Q: The target is a bacterial acylphosphatase: MEKIHKEVIVRGLVQGVSFRAYARREAAKLGITGTVKNQADGSVAIVAEGSPANMESFIAWSRKGPLMASVEQVEVSDGPVKGYDEFMIIR

The starting binder is a nanobody: QLQLVESGGGLVQAGGSLRLSCTASGSADDMGWFRQGPGKEREFVAVISYDGGRTLYVDSVKGRFTISRDNAKNTLYLQMNSLKSEDTAVYYCAAETLYSWEPIPYWGKGTRVTVSS

This is the structural model for those sequences.
């Protein structure tokens, strides 16, 4: 199974809108593993691993977010595959 | 299902203060306040982390509004000082949960704040 690793920073009105719970649901649909965390600066930080095609779909979702979110910017960077087994919410 | 009930709204003259409360039916993760003014879209006001250690505010309320929470009472607060007519809105409590059978936002029904000049 070929995997890639992306680190995604989502900025805007993205905390307090269940972004982490929706991201976990979307990741499960797409076979994405990794983590999602609310950061102190108001952003949501995502670590995502999965196939290139499913990663493209997941990042496209993150640019919109859940209904009540207002996503203003998404920053995406690459990294080495870490081998996450599931997608976890970090408090 | 988590239930949220807001209270504390009312009519106040510009320059005045109000304190809003929101009681949750159970534990919530991060919580926040949103508002919707006449003819406007719902907008973010403030958010507070589950432990109270992180707060964020929209620029227009910084220095005037304070968000806080009392987790022993499952209650969220918004202290609103130096109110302006632009603060007139229905104020909604919002909460995240880390577990949900259906990924829908949790909102209260709102409490109305009217600031007269």
């Amino acid at each position: 199974m070929e995997k890639i690793h992306k680190e995604v920073i989502v900025r805007g009105l993205v905390q307090g809108v269940s972004f982490r719970a929706y991201a976990r649901r979307e990741a499960a649909k797409l076979g994405i593993t990794g983590t999602v965390k609310n950061q102190a600066d108001g952003s949501v930080a995502i670590v995502a691993e999965g196939s290139p095609a499913n990663m493209e779909s997941f990042i496209a979702w993150s640019r919109k977010g859940p209904l009540m979110a207002s996503v203003e910017q998404v920053e995406v960077s690459d990294g080495p595959v870490k081998g996450y087994d599931e997608f976890m919410i970090i408090r | 299902q988590l239930q949220l009930v807001e209270s504390g709204g009312g009519l106040v003259q510009a320059g005045g203060s109000l304190r809003l409360s929101c009681t949750a039916s159970g534990s919530a993760d991060d919580m926040g306040w949103f508002r919707q003014g006449p003819g406007k879209e719902r907008e973010f006001v403030a958010v507070i982390s589950y432990d109270g250690g992180r707060t964020l505010y929209v620029d227009s309320v910084k220095g005037r509004f304070t968000i806080s929470r009392d987790n022993a009472k499952n209650t969220l607060y918004l202290q609103m000082n130096s109110l302006k007519s632009e603060d007139t809105a229905v104020y909604y409590c919002a909460a995240e949960t880390l577990y949900s059978w259906e990924p829908i936002p949790y909102w209260g029904k709102g409490t109305r704040v009217t600031v007269s000049s």

Where do they meet?

A: Numbering each chain sequentially, the site spans the target's Gln15 to Ser18 loop, the following helix, and residues including Met68 and Arg91. Binder Asp29 and Glu96 pair with target arginines, while binder Trp107 rests against target Met68. All structures and outcomes here are computed predictions, plausible but unmeasured.

Q: Do the binder mutations leucine 98 to valine and isoleucine 104 to tyrosine give a gain in affinity?

A: No, predicted affinity falls sharply. Val98 still touches target Ile89 but loses target Arg91 and the backbone hydrogen bond to target Arg24. Tyr104 bonds to the target's Gly16 backbone, and the nanobody shifts. The starting design remains the parent.

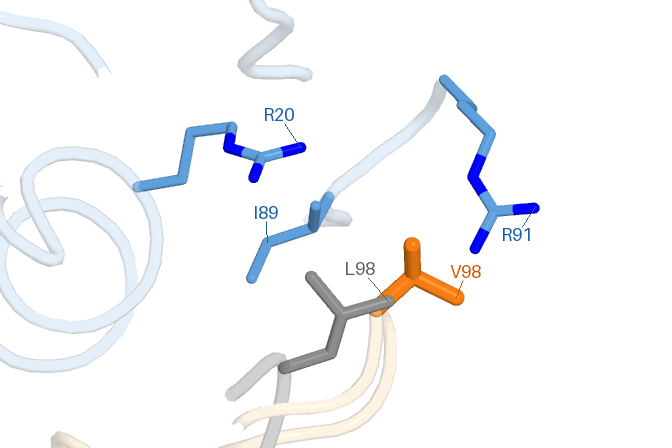
Leucine 98 to valine, old side chain gray and new orange, with target Arg20, Ile89 and Arg91 in blue. Throughout, dashed lines are the polar contacts of just the one model drawn; the text counts only contacts that most of the models share.

Q: Are arginine 54 to asparagine and isoleucine 104 to serine likely to hurt the interaction?

A: No, they should help. Asn54 keeps contact with target Ala40 but gives up a hydrogen bond to target Gln15. Ser104 hydrogen-bonds to target Tyr22, which isoleucine only grazes. That small hydroxyl may explain the gain, though neither mutation is tested alone. Both enter the parent.

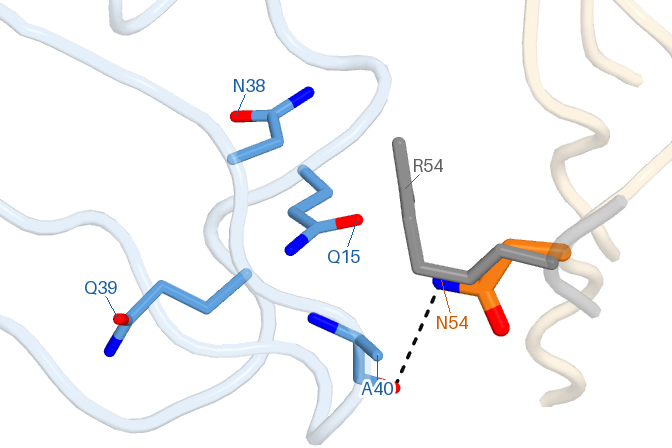
Arginine 54 to asparagine, with target Gln15, Asn38, Gln39 and Ala40.

Q: How would you classify the effect on binding of proline 103 to isoleucine with serine 104 to methionine?

A: Greatly decreased, in the prediction. The parent's Pro103 lies against target Ala21, Tyr22 and Arg25, its backbone bonding to target Ser18. The variant cannot be placed reliably, perhaps because the loop loses both proline's rigidity and serine's hydroxyl.

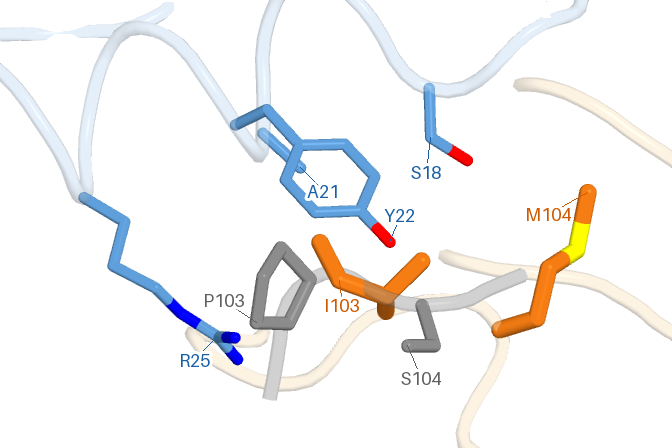
Proline 103 to isoleucine and serine 104 to methionine, with target Ser18, Ala21, Tyr22 and Arg25.

Q: Do leucine 56 to tyrosine and serine 104 to tyrosine bring stronger binding than the parent's?

A: No, modelled binding weakens greatly. Position 56 trades target Gly42 for target Leu13, and Tyr104 loses the bond to target Tyr22. The nanobody shifts, possibly to accommodate the larger rings.

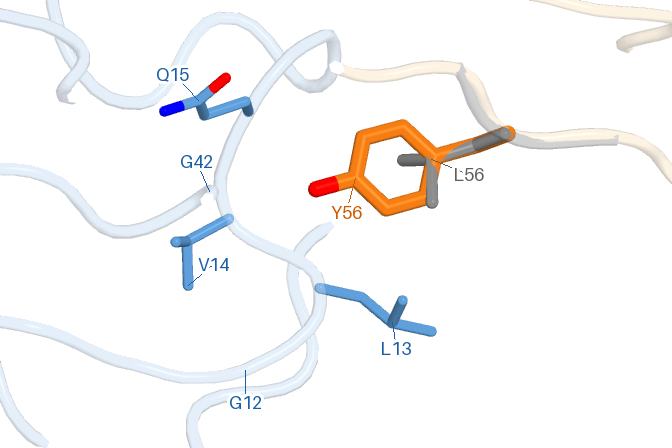
Leucine 56 to tyrosine, overlaid near target Leu13, Gln15 and Gly42.

Q: Is the variant with aspartate 29 to asparagine and asparagine 54 to arginine worse than the parent?

A: Yes, it is predicted to be far worse, and it docks differently. Neutral Asn29 loses the salt bridges to target Arg20 and Arg91, bonding instead to target Tyr22, while Arg54 reaches the target's Gly16 backbone. Since the starting design accommodates Arg54, the lost negative charge is the likelier cause.

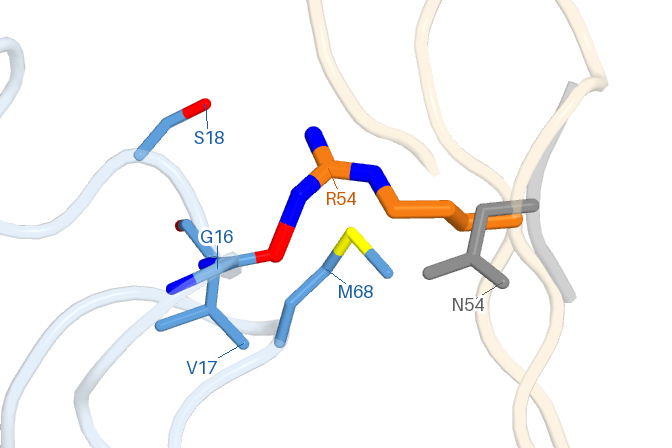
Asparagine 54 to arginine, overlaid near target Gly16, Val17, Ser18 and Met68.

Q: After tyrosine 50 to glutamine and proline 103 to methionine, does binding go down?

A: Yes, it is expected to drop. Gln50 only brushes target Arg91, against which tyrosine packs. Met103 retains the helix contacts but loses the backbone bond to target Ser18, and binder Phe34 and Arg42 leave target Met68.

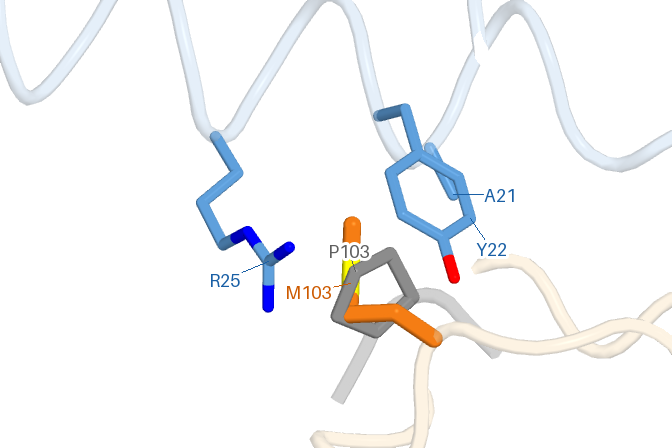
Proline 103 to methionine, with target Ala21, Tyr22 and Arg25.

Q: Does aspartate 29 to tryptophan with serine 104 to methionine raise affinity?

A: No, computed affinity is much lower, and no dependable arrangement emerges. Plausibly, these hydrophobic side chains cannot replace the salt bridges to the target arginines and the hydrogen bond to target Tyr22.

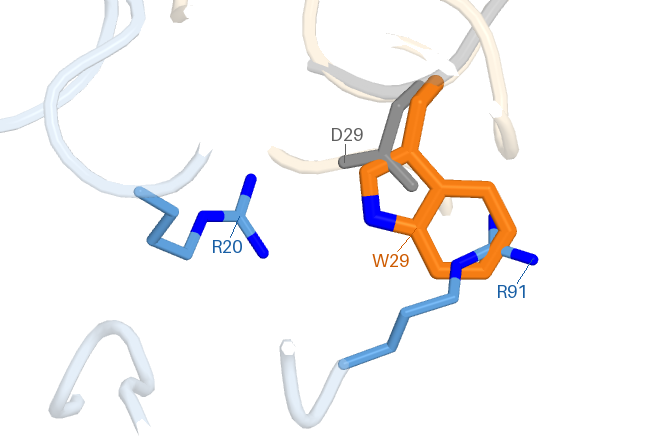
Aspartate 29 to tryptophan, overlaid near target Arg20 and Arg91.

Q: Are tyrosine 50 to glycine and leucine 56 to lysine likely to harm the interaction?

A: Yes, the predicted harm is large. Glycine has no side chain to lay against target Arg91. The nanobody docks another way, with Lys56 leaving target Gln15 and Gly42 to hydrogen-bond with target Ser70 and the backbone of target Met68 and Ala69. New bonds need not mean a better interface.

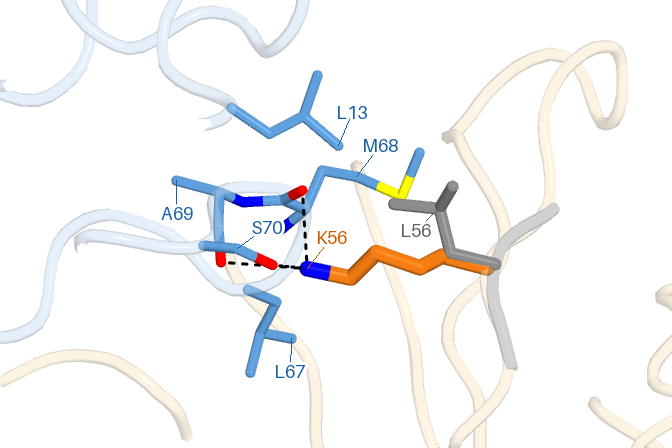
Leucine 56 to lysine, overlaid near target Met68, Ala69 and Ser70.

Q: Is binding increased, decreased or unchanged by glutamate 96 to aspartate with serine 104 to tyrosine?

A: Predicted binding is sharply decreased, with no trustworthy placement. The parent's Glu96 bonds to the target's Ser18 backbone and pairs with target Arg20. Aspartate keeps the charge but may lack the reach. However, Tyr104 also appears in earlier poor variants, so the cause is unresolved.

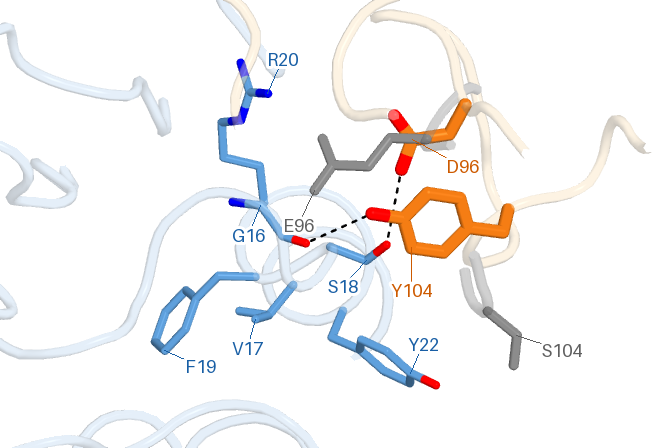
Glutamate 96 to aspartate and serine 104 to tyrosine, with target Ser18, Arg20 and Tyr22.

Q: Do glutamate 96 to serine and proline 103 to tryptophan strengthen binding?

A: No, it is expected to weaken severely, and the complex is uncertain. Serine cannot form the salt bridge to target Arg20, and tryptophan may crowd the target helix where proline fits.

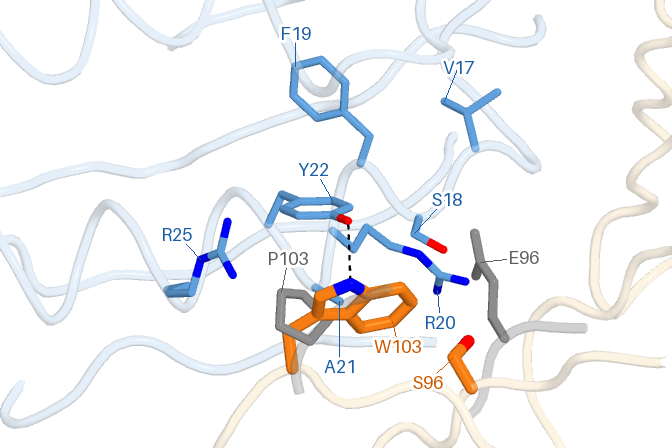
Glutamate 96 to serine and proline 103 to tryptophan, with target Ser18, Arg20, Tyr22 and Arg25.

Q: Is the variant with aspartate 29 to glutamate and leucine 98 to phenylalanine a worse binder than the parent?

A: No, it is predicted to be better. Glu29 keeps the salt bridge to target Arg91, though not to target Arg20. Phe98 leaves target Arg91 for target Arg20 and Ala21, retaining target Ile89 and the backbone bond to target Arg24. The ring may fill this patch more fully, but the credit belongs to the pair. Both join the parent.

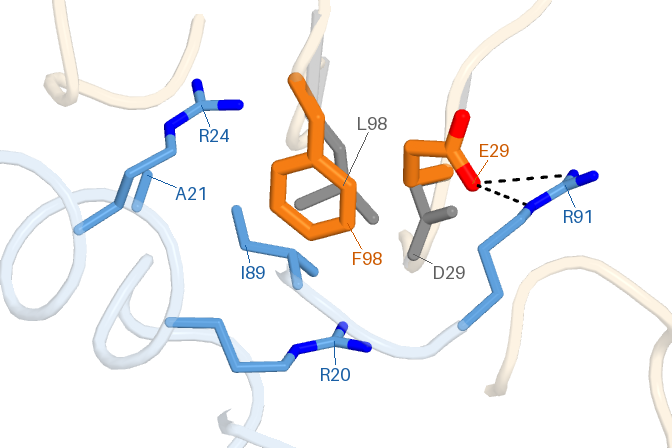
Aspartate 29 to glutamate and leucine 98 to phenylalanine, with target Arg20, Ala21, Arg24, Ile89 and Arg91.

Q: After tyrosine 50 to phenylalanine and proline 103 to alanine, does binding fall?

A: Yes, modelled binding falls steeply, leaving no reliable placement. Phenylalanine preserves the ring that could meet target Arg91, so suspicion leans toward losing proline against the target helix, although tyrosine's hydroxyl could also matter.

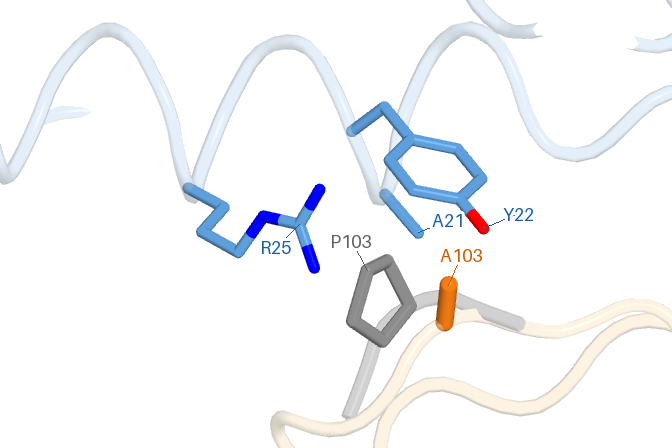
Proline 103 to alanine, with target Ala21, Tyr22 and Arg25.

Q: Do proline 103 to aspartate and serine 104 to valine improve affinity?

A: No, they greatly reduce predicted affinity, and the docking is unresolved. Aspartate brings charge where proline packs, and nearby target Arg25 apparently does not compensate. Valine has no hydroxyl for target Tyr22.

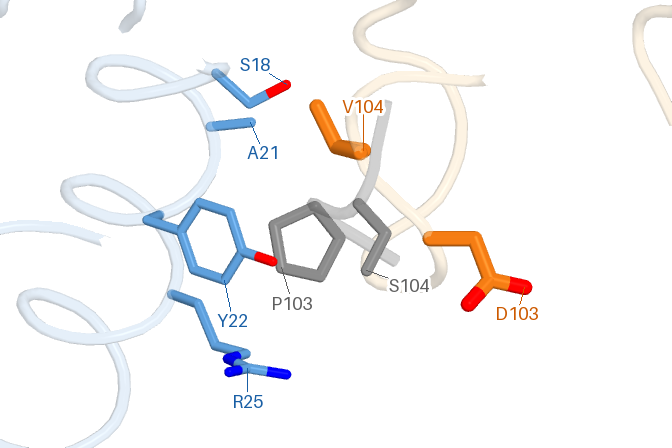
Proline 103 to aspartate and serine 104 to valine, overlaid near target Ser18, Ala21, Tyr22 and Arg25.

Q: Would glutamate 96 to glutamine with serine 100 to tyrosine hurt the interaction?

A: Yes, it is expected to suffer badly. The nanobody relocates: Gln96 leaves target Ser18 and Arg20 for target Gly65 and Leu67. Whereas Ser100 skims target Arg24, Tyr100 bonds to target Glu26 and lies against target Leu30 and Trp61. Losing the charge may release an anchor, or tyrosine may favor the other surface.

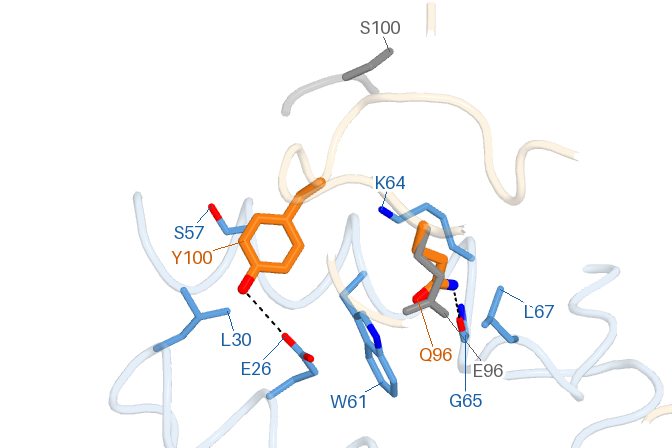
Glutamate 96 to glutamine and serine 100 to tyrosine, overlaid near target Glu26, Trp61, Gly65 and Leu67.

Q: How would you classify binding after tryptophan 101 to tyrosine and proline 103 to leucine?

A: Decreased, according to the prediction. Trp101 covers target Arg24 and Ala28, whereas Tyr101 makes no lasting contact. Leu103 keeps proline's contacts, so the smaller ring at 101 may explain this round.

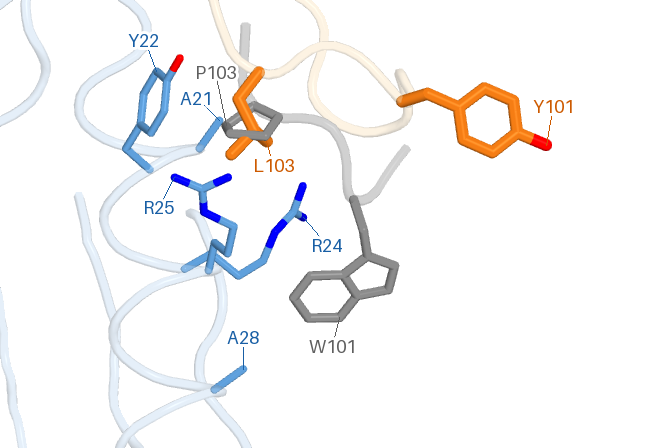
Tryptophan 101 to tyrosine and proline 103 to leucine, with target Tyr22, Arg24, Arg25 and Ala28.

Q: With glutamate 29 to arginine and serine 100 to lysine, does binding go down?

A: Yes, computed binding drops greatly, without a convincing complex. Repulsion is a reasonable inference: Arg29 replaces the acidic partner of target Arg91, and Lys100 adds positive charge near target Arg24.

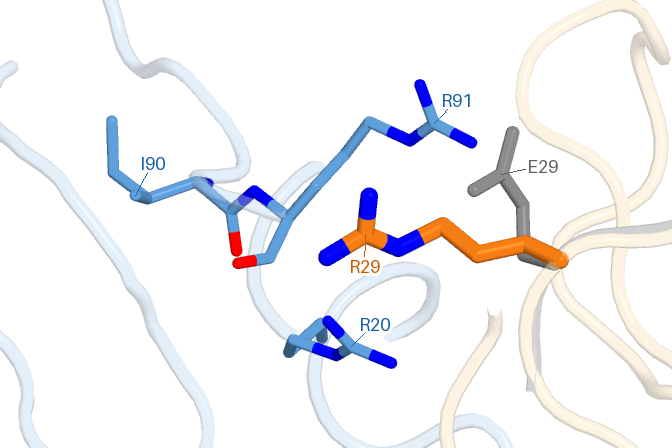
Glutamate 29 to arginine, overlaid near target Arg20, Ile90 and Arg91.

Q: Which design is best overall?

A: The parent carrying Glu29, Asn54, Phe98 and Ser104 is predicted to bind far better than the start, with a confidently modelled interface: QLQLVESGGGLVQAGGSLRLSCTASGSAEDMGWFRQGPGKEREFVAVISYDGGNTLYVDSVKGRFTISRDNAKNTLYLQMNSLKSEDTAVYYCAAETFYSWEPSPYWGKGTRVTVSS

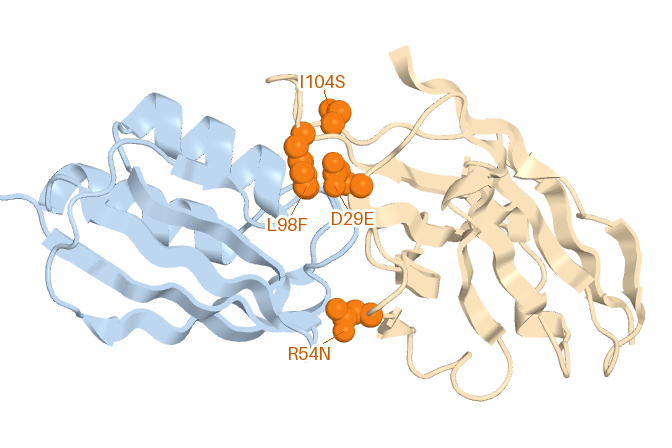
The final complex, target pale blue and binder pale orange, with mutated side chains as orange spheres.

Q: What does this target want from a binder?

A: The predictions favor acids facing its arginines: glutamate or aspartate at binder position 29 for target Arg91, and binder Asp30 and Glu96 for target Arg20. They favor aromatic binder residues at Tyr50, Phe98 and Trp101, which lie against target arginines. Binder Pro103 fits the helix, and the small hydroxyl side chain of binder Ser104 suits target Tyr22. Binder Leu56 packs beside target Gln15, while binder Phe34 and Trp107 cover target Met68.

They disfavor removing the acids at 29 or 96, replacing Pro103, putting bulk at 104, or adding positive charge at 29, 56 or 100. Because every round pairs two mutations, each single-position preference remains an inference.